# Side-chain replacements in a nanobody against a DUF2642 protein

The target is a DUF2642 domain-containing protein from Bacillaceae.

Target sequence: MKTLSPTYTNPTEPVFFDHLMMNLGKTITIVTMKESLKGKLTGVAIDHLQLSIGDLKYHIRYPQITYFIE

Starting nanobody, numbered sequentially along the chain: EVQLVESGGGLVQTGDSLRLSCAASGSISSIEAMAWFRQAPGKQRELVARVDDDGDTYYADFAKVRFTISRDTAKQTVYLQMSSLRPEDTAVYYCAVAVDGRVYWGQGTQVTVSS

Co-folded model of the target and the binder:
């Protein structure tokens, strides 16, 4: 079972999650606890986002994100 | 306090066209963006197209040629014109609206494309 499983849980931060969803396909800046990363928002999953920078795909867990800039 | 009503879905044949509509109502001060997403069985919800308050549009790669998003500002309604439909377009289509720093979702309309 994938994202529609009965054991599937909602995002911990649903408002933040929704804002990410509305920014899919855009180039944004993700500010983490360690660094700032600018790239294309190519995925939004329940517990992390995917940011593509050149050939690299960063899978950034939501608790590591301080904020993003659109 | 925003309500979204999707309509226009249904069962169609490969190659058909459909126009989806989504009307926003309620306590709306200013709409920042309107979008269509879709979710096929067993897949994650994906963006189809988005139109911003300045009229700029964005399309997913699969939608660029065959789908057109448009809005009627007077009616606070967003449309998705879908052409040359294929079985892989089968999904529940959701309207989403960003307003007052919040995102509202419709309940979805089923589009089924048979061979």
């Amino acid at each position: 079972m994938k994202t529609l499983s009965p054991t599937y849980t909602n995002p911990t931060e649903p408002v933040f999650f929704d804002h990410l969803m509305m920014n899919l396909g855009k180039t944004i800046t993700i500010v983490t606890m360690k660094e700032s990363l600018k790239g294309k928002l190519t995925g939004v999953a329940i517990d992390h986002l995917q940011l593509s920078i050149g050939d690299l795909k960063y899978h950034i867990r939501y608790p590591q994100i301080t904020y993003f800039i659109e | 306090e925003v309500q979204l009503v999707e309509s226009g879905g249904g069962l169609v044949q490969t190659g058909d066209s459909l126009r989806l509509s989504c009307a926003a109502s309620g306590s709306i001060s200013s709409i920042e963006a309107m979008a269509w997403f879709r979710q096929a069985p067993g897949k994650q919800r994906e963006l189809v197209a988005r139109v911003d308050d300045d009229g700029d549009t964005y399309y997913a790669d699969f939608a660029k040629v065959r789908f057109t998003i448009s809005r009627d500002t007077a009616k606070q309604t967003v449309y998705l014109q879908m052409s040359s439909l294929r079985p892989e377009d089968t999904a529940v289509y959701y309207c989403a609206v960003a307003v007052d720093g919040r995102v509202y979702w419709g309940q979805g309309t089923q589009v089924t494309v048979s061979s």

All structures and binding effects described here are computed, not measured.

## Variant 1

The nanobody replacements Arg50→Ala + Arg102→Gly give a far poorer predicted binder than the starting design, which remains the baseline. Arg50, in CDR2, hydrogen-bonds to the backbone of target Met22 and Leu24 and rests against Lys26, while Arg102 in CDR3 only grazes target His19. The variant has no reliable docked position, plausibly because alanine cannot supply those hydrogen bonds.

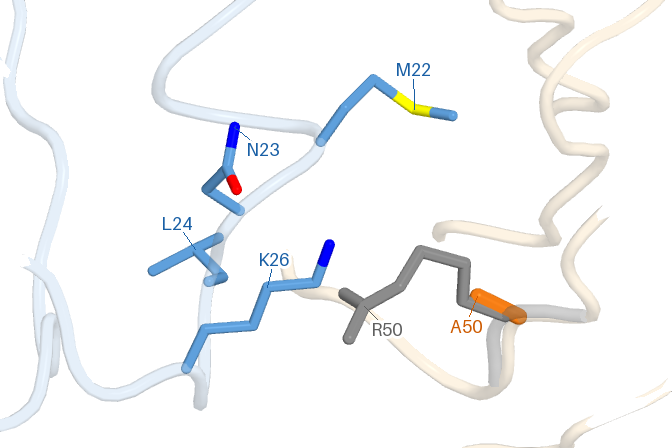
Arg50→Ala is overlaid on the baseline pose, with the old side chain gray, the new one orange, and target Met22, Asn23, Leu24 and Lys26 blue. Here and below, any dashes link polar atoms that lie close in one sampled model; a bond that most other predictions lack is treated as absent in the text.

## Variant 2

The calculation strongly disfavors Arg50→Glu + Val103→Leu. Glutamate might seem a better neighbor for the target's positive Lys26, but it cannot donate hydrogen bonds as arginine does. Leucine may also disturb the fit of CDR3's Val103 against target Asp18 and Met22. No dependable complex emerges to test either idea.

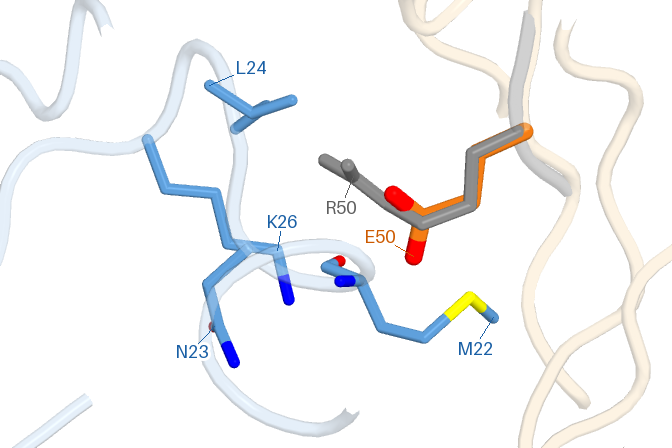
Arg50→Glu is laid onto the baseline pose beside target Met22, Leu24 and Lys26.

## Variant 3

Asp52→Ile + Ala98→Ser is far inferior by the score. In the baseline, Asp52 in CDR2 only brushes target Lys26, and Ala98 in CDR3 scarcely reaches target Met22. The variant cannot be placed with confidence, and such light contacts do not explain so large a drop.

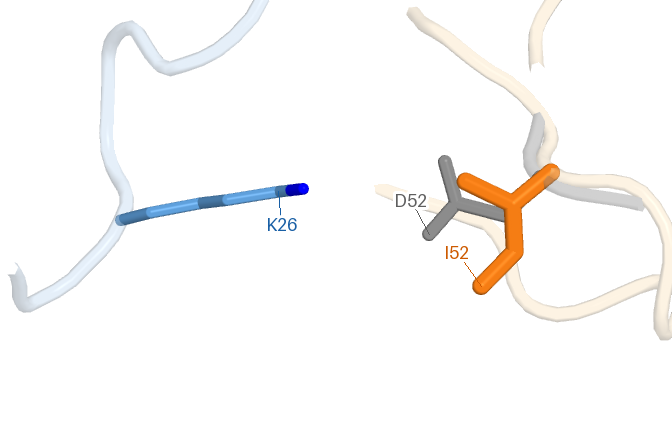
Asp52→Ile is superimposed on the baseline pose near target Lys26.

## Variant 4

Arg50→Ser + Ala98→Gly is predicted to be very harmful. Serine is probably too short to reach the target backbone that Arg50 holds, and glycine may loosen CDR3 near target Met22. Both are inferences, since the variant's placement is uncertain.

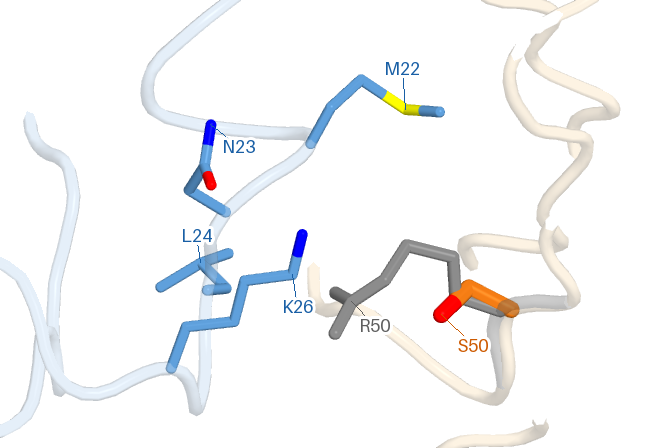
Arg50→Ser appears on the baseline pose with target Met22, Leu24 and Lys26.

## Variant 5

Asp52→Glu + Ala98→Arg makes a better predicted binder and becomes the baseline. Glu52, one methylene longer than aspartate, turns a glancing contact into a salt bridge with Lys26 on a target strand. Arg98 forms a salt bridge with target Glu70, which alanine could not do, and framework Gln44 gains contact with target Ala45.

Longer side chains reaching opposite charges probably account for the gain, though neither replacement can be credited alone.

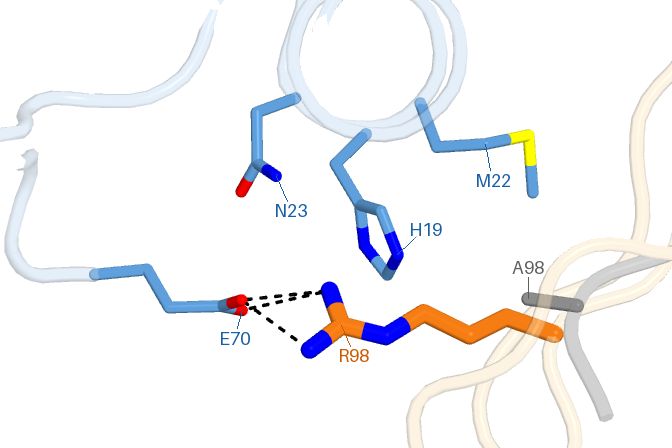
Ala98→Arg is shown with target His19, Met22, Asn23 and Glu70.

## Variant 6

Against the new baseline, Ala35→Glu + Arg50→His is heavily disfavored by the calculation. Ala35 in CDR1 sits against target Met22, so glutamate would press a charge onto a nonpolar side chain. Histidine, meanwhile, lacks arginine's reach toward the target backbone. Either could explain why no convincing binding mode is found.

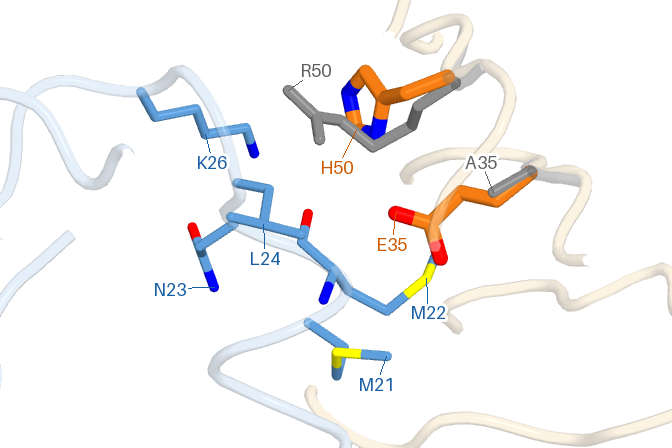
Ala35→Glu + Arg50→His is overlaid on the baseline pose near target Met21, Met22, Leu24 and Lys26.

## Variant 7

By the score, Arg50→His + Tyr58→Glu is greatly inferior. Besides removing Arg50, it trades a CDR2 aromatic ring lying against target Leu24 and Gly25 for a carboxylate. The complex is too uncertain to interpret, but the histidine shared with variant 6 casts suspicion on position 50.

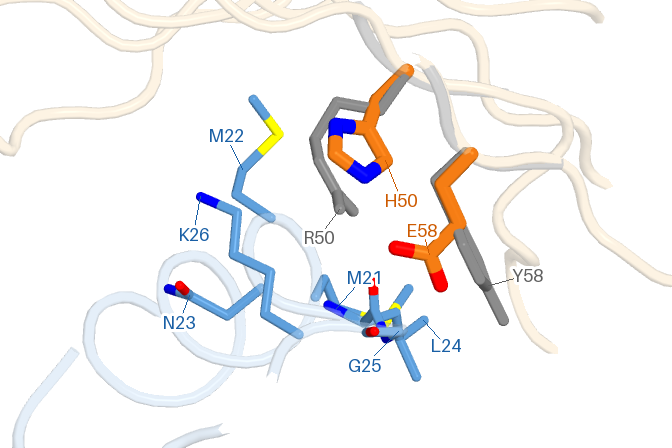
Arg50→His + Tyr58→Glu is set on the baseline pose beside target Met22, Leu24, Gly25 and Lys26.

## Variant 8

Arg50→Ser + Tyr58→Ile yields a much poorer predicted binder. Keeping position 58 hydrophobic beside target Leu24 and Gly25 still leaves no trustworthy pose, consistent with the loss of Arg50's hydrogen bonds being the main problem.

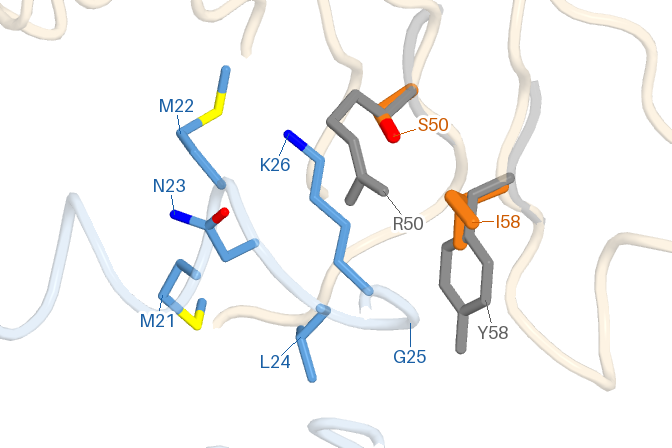
Arg50→Ser + Tyr58→Ile is laid onto the baseline pose with target Met22, Leu24, Gly25 and Lys26.

## Variant 9

Ala33→Ser + Gly101→Arg is predicted to be helpful, and both replacements are carried forward. Position 33 in CDR1 only skims target Met22, before and after. Position 101 in CDR3 keeps its hydrogen bond to target His19, made through the nanobody's backbone and so available to either residue. The contact between nanobody Gln44 and target Ala45 disappears. Nothing in these contacts explains the improvement.

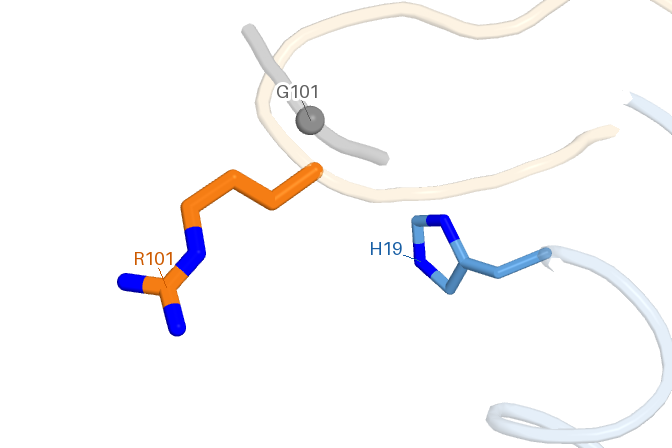
Gly101→Arg is shown beside target His19.

## Variant 10

The calculation sharply disfavors Arg98→Val + Arg102→Tyr. In the baseline, Arg98 leans on target His19 and pairs with Glu70, despite the nearby positive charge of Lys26, whereas Arg102 hardly meets His19. The variant docks unreliably, and the salt bridge that valine cannot make is the likelier cause.

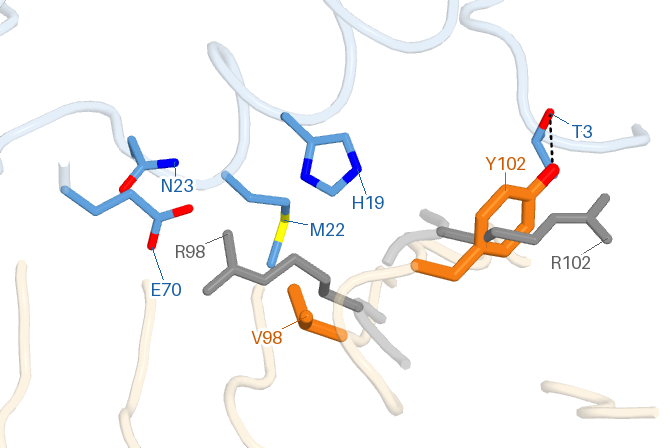
Arg98→Val + Arg102→Tyr is shown with target Thr3, His19, Met22 and Glu70.

## Variant 11

Glu52→Ala + Ala96→Phe is far inferior to the baseline by the score. Alanine gives up the charge that pairs with target Lys26. Ala96 in CDR3 lies just within reach of target Met22, where a phenyl ring may not fit. Without a credible pose, lost charge and crowding cannot be told apart.

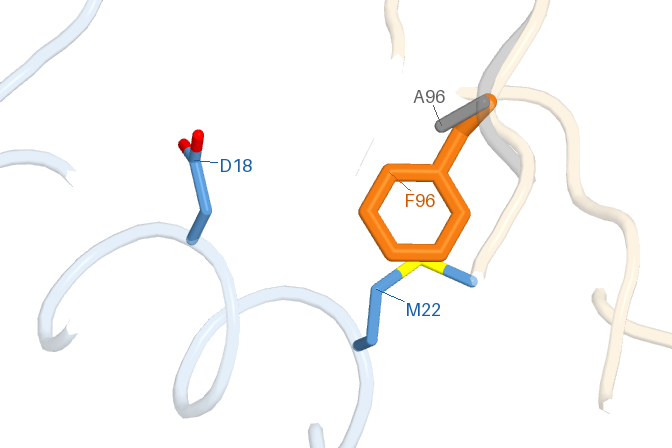
Ala96→Phe is superimposed on the baseline pose near target Asp18 and Met22.

## Variant 12

With Glu52→Trp + Val97→Ile, the nanobody is a much poorer predicted binder. Tryptophan is bulky and cannot form a salt bridge with target Lys26, while isoleucine modestly enlarges a residue in marginal contact with target Met22. No clear docking results, and together with variant 11 this suggests that Glu52 matters.

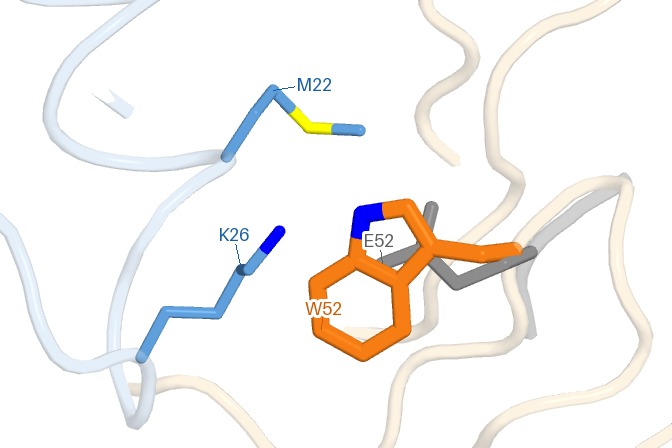
Glu52→Trp is shown beside target Met22 and Lys26.

## Variant 13

Arg50→Phe + Arg101→Lys is predicted to be severely harmful. A phenyl ring cannot hydrogen-bond to the backbone of target Leu24, whereas lysine could in principle keep position 101's backbone bond to target His19. That points toward position 50, although the variant's orientation is unresolved.

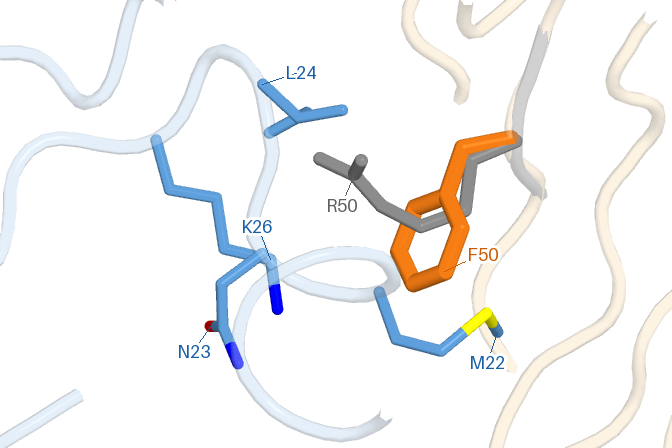
Arg50→Phe is overlaid on the baseline pose with target Met22, Leu24 and Lys26.

## Variant 14

Ala96→Val + Arg98→Lys is inferior by the score, though less drastically, so the baseline stands. Val96 sits more fully against target Met22, and Lys98 keeps the salt bridge to target Glu70 but loses arginine's packing against His19. Elsewhere, nanobody Arg45 gains a salt bridge to target Asp18, while Arg50 and Tyr58 settle against target Met22 and Leu24, respectively.

Added contacts evidently do not guarantee a better prediction. Arginine's broad, flat tip may suit this site better, or valine may introduce strain.

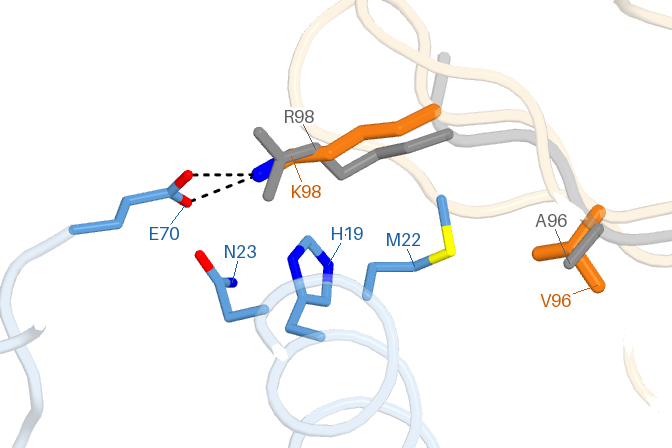
Ala96→Val + Arg98→Lys is shown with target His19, Met22, Asn23 and Glu70.

## Variant 15

The calculation favors Met34→Ile + Tyr58→Thr, which becomes the baseline. Ile34 in CDR1 lightly touches target Met22, where methionine had no lasting contact. Thr58 gives up tyrosine's contact with target Gly25, and framework Gln39 now meets target Tyr8.

The ring at position 58 is therefore dispensable here. A subtle shift in how the nanobody sits might underlie the gain, but the contacts do not establish a cause.

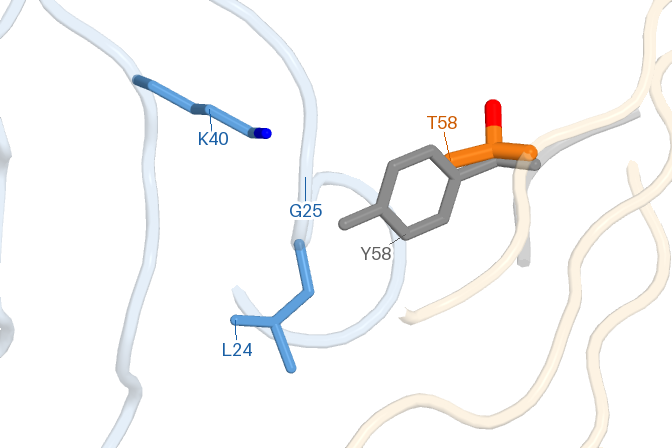
Tyr58→Thr is shown with target Leu24, Gly25 and Lys40.

## Variant 16

Arg50→Lys + Arg101→Lys produces a far poorer predicted binder. Lys50 still hydrogen-bonds to the backbone of target Met22 and Leu24, and Lys101 keeps its backbone bond to target His19. Position 50 does lose its packing against target Lys26, along with the close approach of like charges.

Charge and hydrogen bonds alone thus appear insufficient. Arginine's shape may matter at position 50, at 101 or at both, so Lys101 may also have contributed in variant 13.

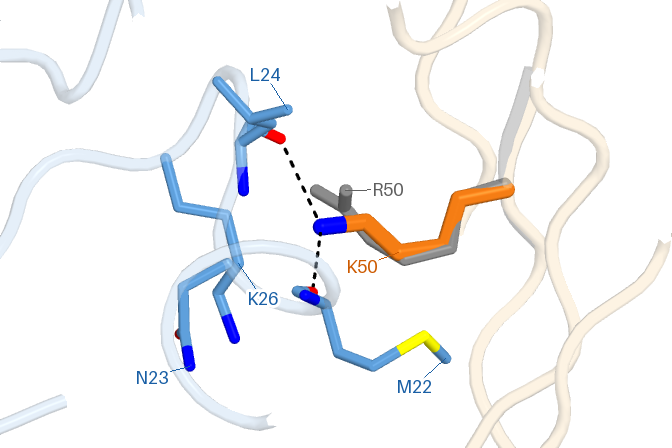
Arg50→Lys is shown beside target Met22, Leu24 and Lys26.

## Variant 17

Ala35→Leu + Arg50→Trp is predicted to be highly harmful and is not kept. Leucine may crowd target Met22 where alanine fits, and tryptophan's rigid ring is unlikely to reproduce Arg50's bonds to the target backbone. The variant finds no well-defined position on the target.

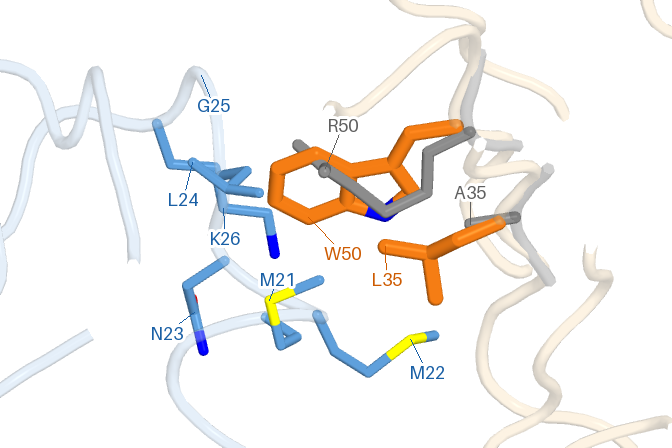
Ala35→Leu + Arg50→Trp is laid onto the baseline pose near target Met21, Met22, Leu24 and Lys26.

## What this target wants from a binder

The best design is variant 15, carrying Ala33→Ser + Met34→Ile + Asp52→Glu + Tyr58→Thr + Ala98→Arg + Gly101→Arg. It is a far better predicted binder than the start, with an interface modelled at moderate confidence.

Final nanobody: EVQLVESGGGLVQTGDSLRLSCAASGSISSIESIAWFRQAPGKQRELVARVEDDGDTTYADFAKVRFTISRDTAKQTVYLQMSSLRPEDTAVYYCAVRVDRRVYWGQGTQVTVSS

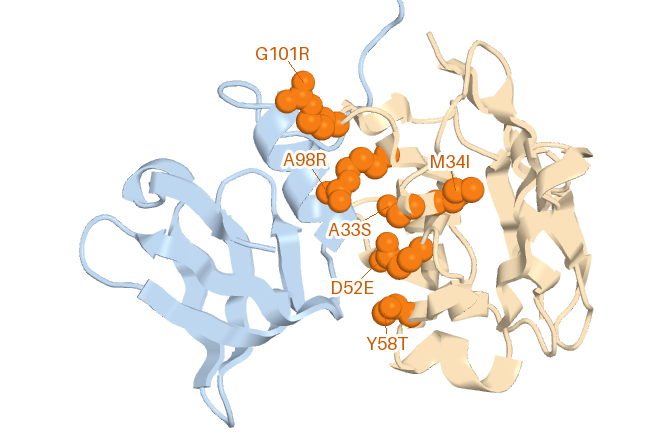
The final complex shows the target in pale blue and the nanobody in pale orange, with side chains that differ from the start as orange spheres.

The predictions favor a nonpolar surface over the target's helical Met21 and Met22 and the nearby Leu24, supplied by nanobody Ala35, Phe37, Leu47, Val103 and Trp105. The framework does much of this work: Trp105 also hydrogen-bonds to target Asp18, and Gln39, Gln44 and Arg45 lie against target Tyr8.

Around that patch, they favor long, charged side chains: Arg50 for the backbone of target Met22 and Leu24, Glu52 for target Lys26, and Arg98 for target Glu70. Position 101 holds target His19 through its backbone, while position 58 needs no aromatic ring.

The calculation disfavors every variant that replaces Arg50, removes the charge at 52 or 98, enlarges Ala35 or Ala96, or substitutes lysine for an interface arginine. Because the replacements all come in pairs, their individual effects remain inferences, and keeping Arg50 has the broadest support.